Editing a minibinder against Arabidopsis U-box protein 46

The target is the U-box domain of putative U-box domain-containing protein 46 from Arabidopsis thaliana.

Target sequence: EVPKEFICTLSNTIMIEPVIIASGQTYEKRYITEWLKHERTCPKTKQVLSHRLWIPNHLISDLITQWCLVNKYD

Starting binder sequence: GLSEKTKTMENAVIFFKALGMSDKDVEEHKKIIAKNDLVKDAEITLIIGDKEIEFDVSGKSPEEIKEDIRKLKEEYKDDPAFIEFFKNQ

All structures and outcomes here are computed predictions, and none has been checked by experiment.

1. Problem: With the starting binder as the working design, what does Phe16Ala + Leu46Tyr + Glu52Gln do? Solution: The variant is expected to be a far weaker binder and is dropped. It cannot be placed reliably on the target. Beforehand, binder Leu46 rests against target Leu53, which binder Phe16 grazes, and binder Glu52 forms a salt bridge with target Lys37. Reshaping the hydrophobic contact or removing the charge could each be responsible.

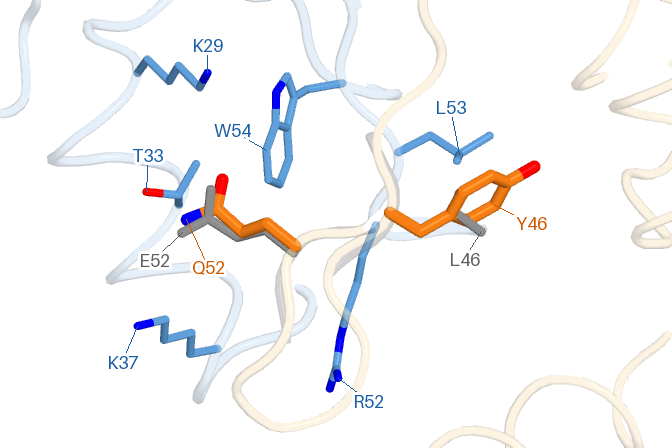
Binder edits Glu52Gln + Leu46Tyr near target Thr33, Lys37 and Leu53, with old side chains gray, new ones orange and target residues blue. Here and below, any dashes link polar atoms that lie close in one sampled model; the text follows the consensus of the predictions, so the two can differ.

2. Problem: How does the binder fare with Leu38Gln + Ile44Arg? Solution: It is expected to be a much weaker binder, so neither edit stays. In the working design, Leu38 nestles against target Ile20, Ile55 and Asn57, and binder Ile44 also meets target Ile55. The variant has no dependable binding position, plausibly because polar and charged side chains make poor partners for the target's isoleucines.

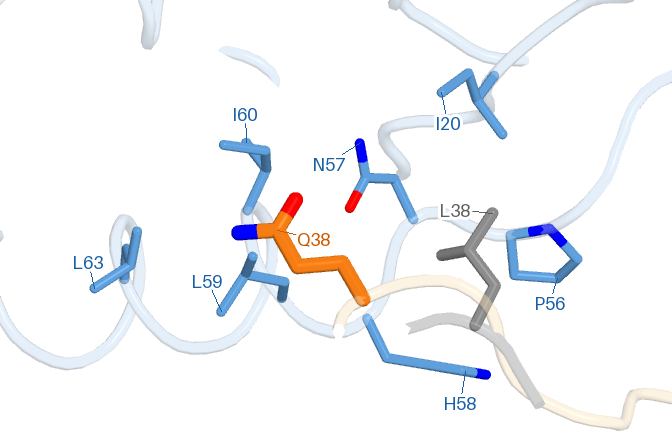
Binder edit Leu38Gln, overlaid on the earlier pose, near target Ile20, Pro56 and Asn57.

3. Problem: What follows from Leu19Phe + Glu43Asp + Asp50Leu? Solution: A far weaker binder is expected, and the working design stands. Originally, binder Glu43 lies against target Pro56, binder Asp50 brushes target Lys37, and binder Leu19 makes no lasting contact. These modest contacts do not explain why the variant's placement becomes uncertain.

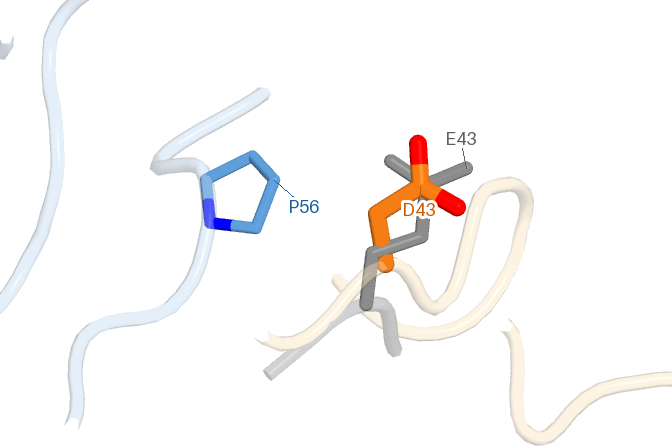
Binder edit Glu43Asp beside target Pro56.

4. Problem: Does Gly49Leu + Asp50Gly + Asn88Arg help or hurt? Solution: This variant is expected to be a much weaker binder and is set aside. No reliable complex emerges. Before the edits, binder Gly49 and Asp50 skim target Lys37, while binder Asn88 skims target Arg40. Moving a glycine may disturb the binder's loop, and the new arginine may repel the target's.

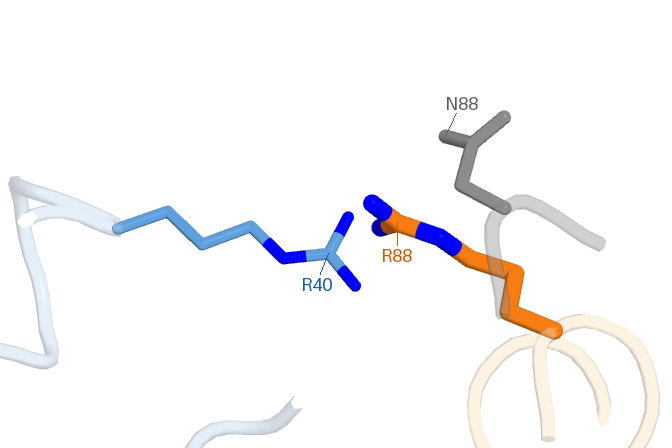
Binder edit Asn88Arg beside target Arg40.

5. Problem: What is the effect of Lys35Thr + Leu38Ser + Lys51Leu? Solution: The result is expected to be a far weaker binder and is discarded. Binder Ser38 only grazes target Pro56 and His58, giving up leucine's hold on target Ile20, Ile55 and Asn57. Binder positions 35 and 51 make no persistent contact before or after. Serine is probably too small and polar here, and gains elsewhere, such as binder Phe16 against target Leu53, do not appear to compensate.

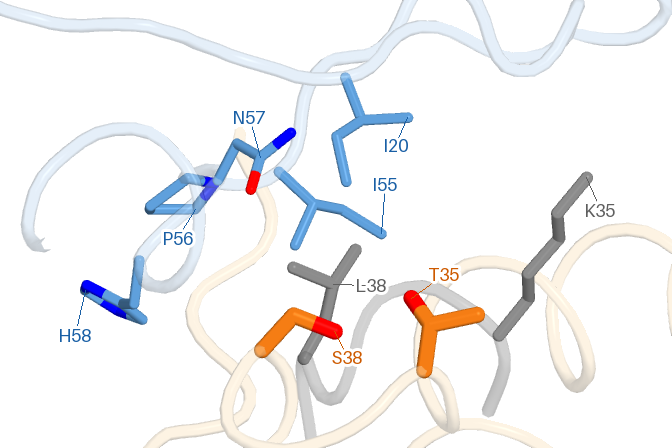
Binder edits Leu38Ser + Lys35Thr near target Ile20, Ile55, Pro56, Asn57 and His58.

6. Problem: Where does Ile33Lys + Leu46Glu + Ile47Arg lead? Solution: It gives what is expected to be a much weaker binder, and nothing is kept. Binder Ile33 and Leu46 originally touch target Ile55 and Leu53, respectively. Binder Ile47 sits among target Leu36, Lys37, Arg52 and Trp54, with a backbone hydrogen bond to that arginine. The variant finds no convincing fit, perhaps because burying charges against nonpolar surfaces is costly.

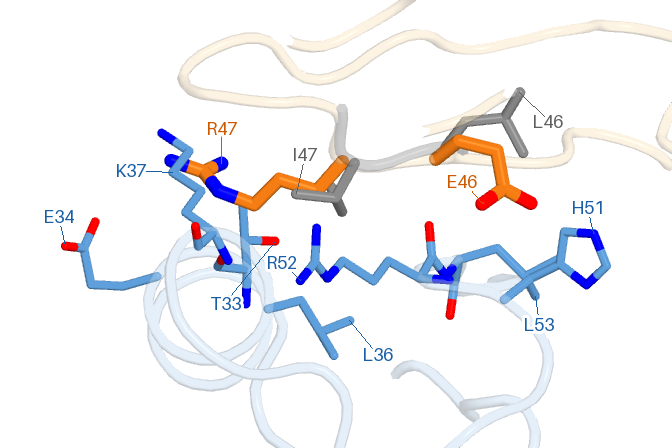
Binder edits Ile47Arg + Leu46Glu, overlaid on the earlier pose, near target Leu36, Lys37, Arg52 and Leu53.

7. Problem: How does Phe16Gln + Leu38Asn + Asp50Leu compare with the working design? Solution: It is expected to be a far weaker binder and is dropped. Its position on the target is unresolved. As in rounds 2 and 5, a polar residue replaces the binder leucine that covers target Ile20 and Ile55. That is a likely cause, though the light contacts of binder Phe16 and Asp50 may matter too.

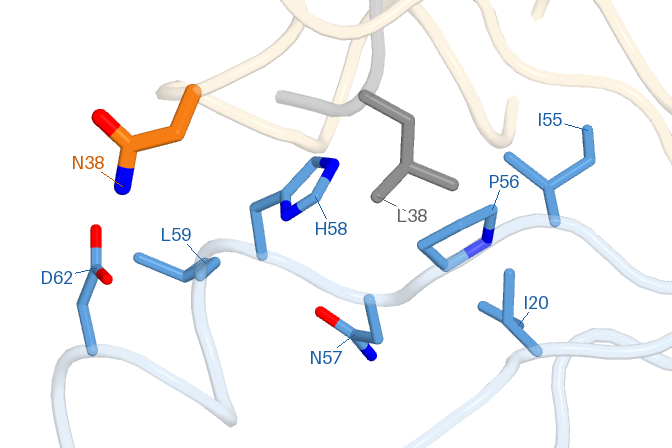
Binder edit Leu38Asn, overlaid on the earlier pose, near target Ile20, Ile55 and Asn57.

8. Problem: What happens with Val39Phe + Ile53Phe + Leu72Val? Solution: The variant is expected to be a stronger binder and becomes the working design. None of these binder positions touches the target consistently, before or after, and binder Glu43 loosens its contact with target Pro56. The contacts do not explain the gain, although these hydrophobic swaps might adjust the binder's own packing.

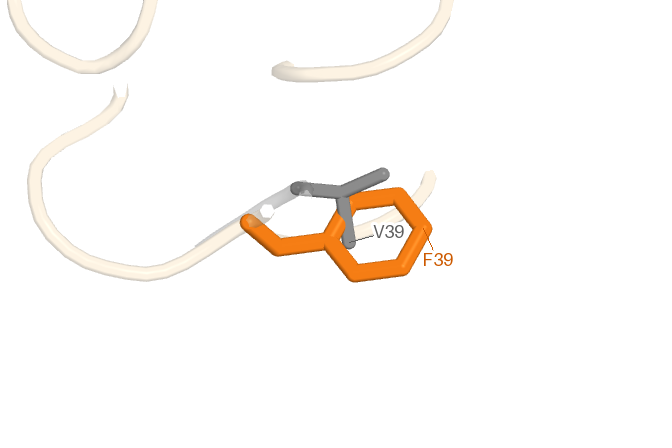
Binder edit Val39Phe, with no target residue close enough to draw.

9. Problem: What does Phe16Glu + Ile47Val + Asp50Ser do to this working design? Solution: A much weaker binder is expected, so the edits are left behind. No trustworthy complex is predicted. Valine shortens the binder side chain that meets target Leu36, Lys37 and Arg52, while binder Glu16 puts a charge where phenylalanine grazes target Leu53. Either could hurt, as could the loss of binder Asp50.

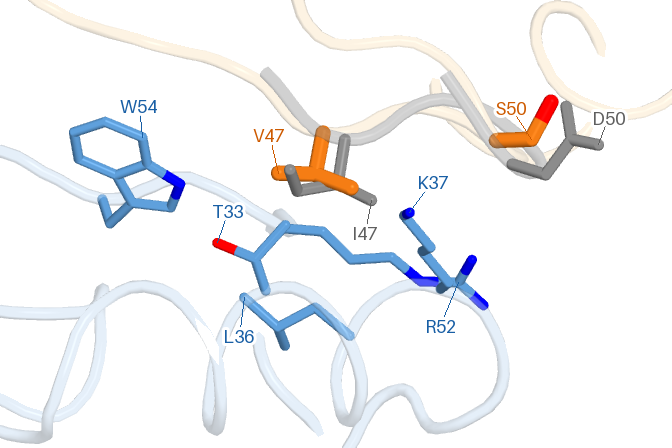
Binder edits Ile47Val + Asp50Ser near target Leu36, Lys37, Arg52 and Trp54.

10. Problem: How does Glu52Arg + Phe85Asn turn out? Solution: This pair is expected to make a far weaker binder and is not kept. In the working design, Glu52 touches target Thr33 and pairs with target Lys37, while binder Phe85 leans on target His51. The variant cannot be positioned with confidence. A positive charge facing the lysine and the missing aromatic ring are both plausible causes.

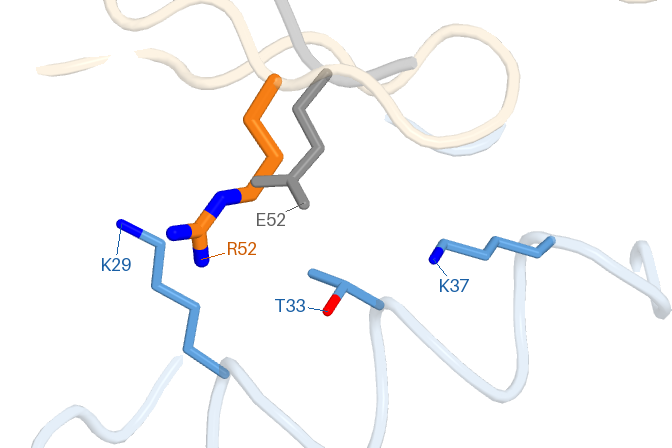
Binder edit Glu52Arg near target Lys29, Thr33 and Lys37.

11. Problem: What comes of Lys40Tyr + Glu52Val? Solution: The variant is expected to be a much weaker binder, and the working design stays. The backbone hydrogen bond from binder position 40 to target His58 disappears, although binder Asp41 picks up a bond to that histidine. Binder Val52 only brushes target Thr33 and Lys37 and cannot form glutamate's salt bridge, which may account for part of the decline.

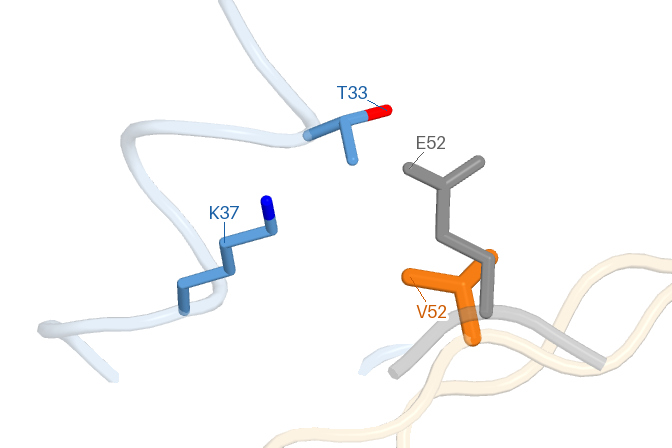
Binder edit Glu52Val near target Thr33 and Lys37.

12. Problem: Does Glu43Phe + Phe85Trp help or hurt? Solution: It is expected to give a weaker binder and is set aside. Binder position 43 still skims target Trp54, Ile55 and Pro56, and binder Trp85 meets target His51 as phenylalanine does. Elsewhere, binder Ile44 loses target Leu53, and binder Glu52 loses its salt bridge to target Lys37. The larger rings may shift the interface without finding new partners.

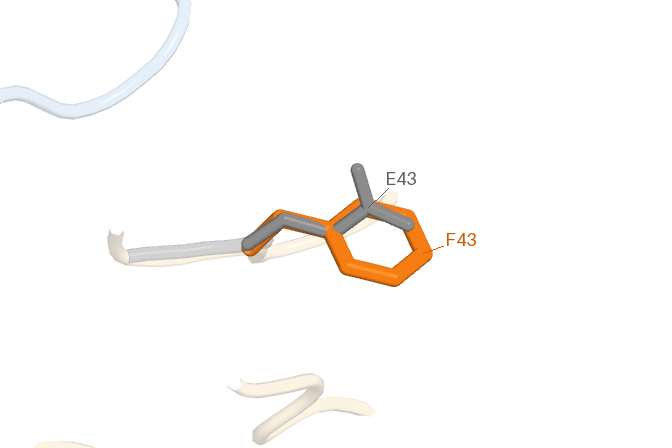
Binder edit Glu43Phe, with no target residue near enough to show.

13. Problem: How does the binder respond to Ile32Leu + Leu46Tyr + Ile47Leu? Solution: It is expected to be a far weaker binder, so these edits go no further. Binder Tyr46 adds contact with target His51, and binder Leu47 with target Trp54. However, binder Leu32 keeps target Ile20 while losing target Ala22 and Gly24, and binder Ile33 and Leu38 lose target Ile55 and Asn57, respectively. This suggests that side-chain shape matters as well as hydrophobicity.

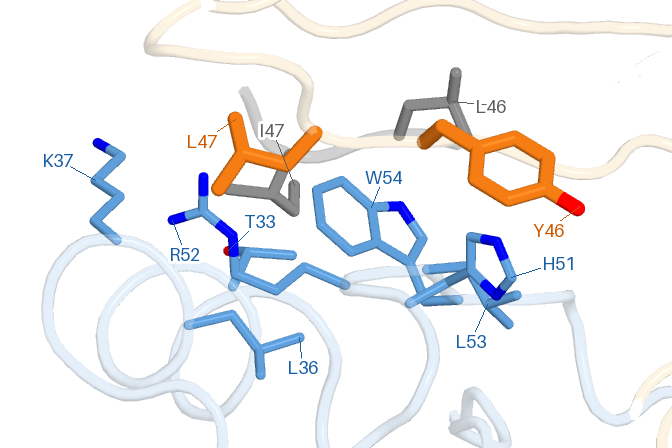
Binder edits Ile47Leu + Leu46Tyr near target Leu36, His51, Leu53 and Trp54.

14. Problem: What results from Ile32Phe + Lys40Pro + Asp50Ala? Solution: A much weaker binder is expected, and the edits are dropped. The variant has no reliable placement. Phenylalanine may be too bulky where binder Ile32 fits against target Ile20, Ala22 and Gly24. Proline also restricts the backbone at binder position 40, which hydrogen-bonds to target His58 in the working design.

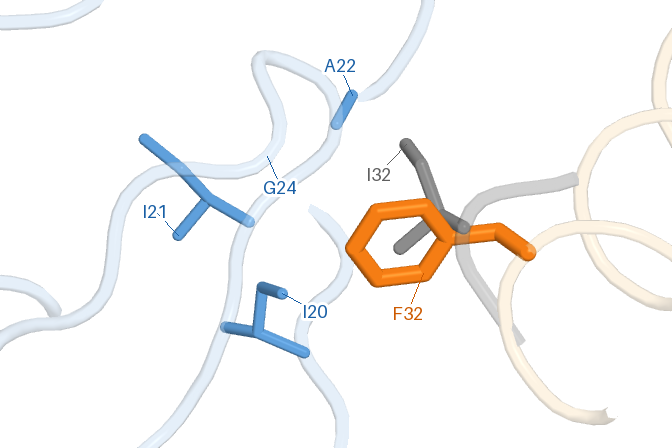
Binder edit Ile32Phe near target Ile20, Ile21, Ala22 and Gly24.

15. Problem: Where does Met21Phe + Lys40Arg + Glu43Ser lead? Solution: The variant is expected to be a stronger binder, and all three edits join the working design. Binder Phe21 keeps methionine's contact with target His51 and also reaches target Leu53. Binder Arg40 retains the backbone bond to target His58, lies against that residue and adds a salt bridge to target Asp62. Binder Ser43 remains peripheral. Target His51 trades contacts with binder Phe85 and Gln89 for a hydrogen bond with binder Asp25. The broad ring and the new charge pair probably help, though neither is tested alone.

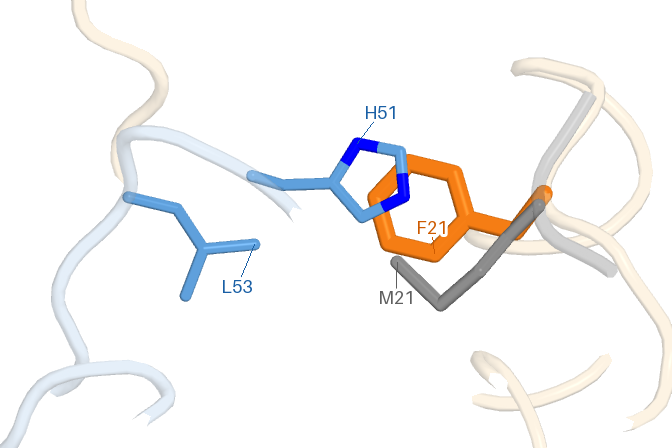
Binder edit Met21Phe near target His51 and Leu53.

16. Problem: What is the effect of Asp41Asn + Ser58Ala + Glu75Lys? Solution: This variant is expected to be a far weaker binder and is discarded. Binder Asn41 meets target His58 more fully than aspartate does, while binder positions 58 and 75 stay out of regular contact. Binder His29 gains target Ala22 and binder Ile47 gains target Thr33, but binder Ile44 loses target Leu53. These shifts do not explain so large a drop.

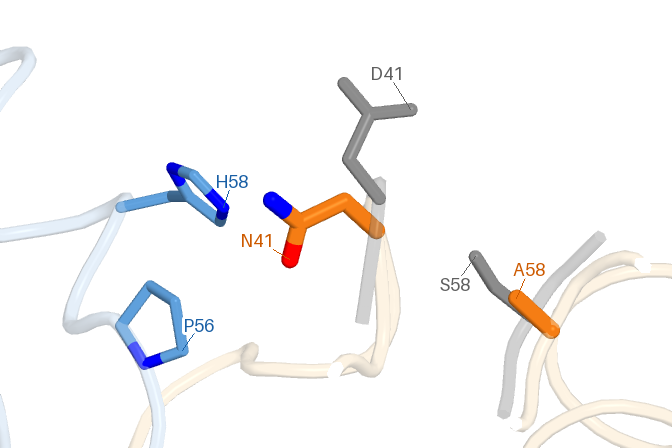
Binder edits Asp41Asn + Ser58Ala, with target Pro56 and His58.

17. Problem: How does Ala42Met + Phe85Tyr fare? Solution: A stronger binder is expected, and both edits are kept. Neither position has a lasting target contact in the preceding working design. Now binder Met42 reaches target Ile55, and binder Tyr85 hydrogen-bonds to the backbone of target Arg52. Binder Leu38 and Ile47 regain target Ile20 and Trp54, respectively, while binder Ile33 loses target Ile55. Methionine's nonpolar reach and tyrosine's hydroxyl may both contribute.

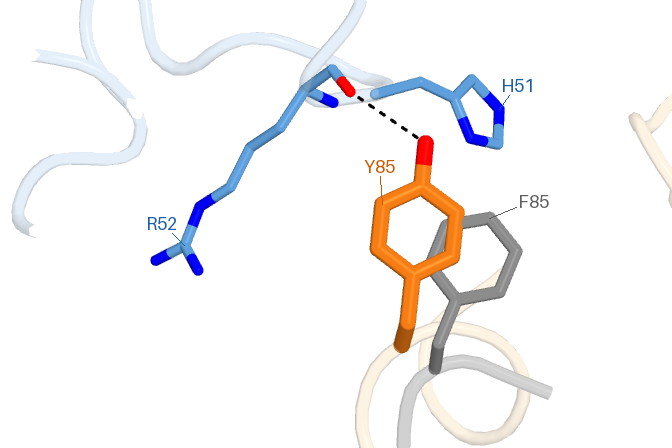
Binder edit Phe85Tyr near target His51 and Arg52.

The best design overall combines the edits of rounds 8, 15 and 17. It is expected to be a far stronger binder than the start, and its interface is predicted with confidence.

Final binder sequence: GLSEKTKTMENAVIFFKALGFSDKDVEEHKKIIAKNDLFRDMSITLIIGDKEFEFDVSGKSPEEIKEDIRKVKEEYKDDPAFIEYFKNQ

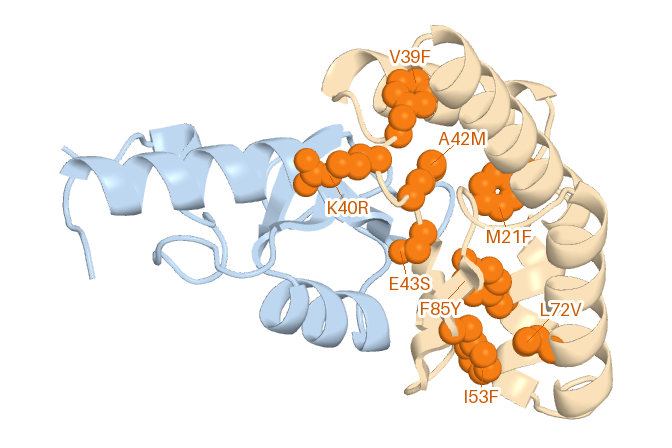
The final complex, with the target pale blue, the binder pale orange and side chains that differ from the start as orange spheres.

The predictions favor a binder strand that pairs with the target's, through backbone hydrogen bonds from binder Thr45 to target Trp54 and from binder Ile47 to target Arg52. Around it, they favor nonpolar cover for target Ile20, Leu53 and Ile55, supplied by binder Phe21, Ile32, Leu38, Met42, Ile44 and Leu46. Binder Ile47 extends that cover to target Leu36 and Trp54. The preferred polar partners are binder Arg40 for target Asp62, binder Asp25 for target His51, and binder Tyr85 for the backbone of target Arg52.

Because every round combines edits, advice on single positions is an inference. The predictions disfavor polar or charged replacements at binder positions 38, 44, 46 and 47, and even hydrophobic substitutes for binder Ile32 and Ile47. They also favor keeping binder Phe16, Asp50 and Glu52, since every variant that replaces one is expected to be a far weaker binder, although of these only Glu52 holds a steady contact in the final complex, with target Thr33.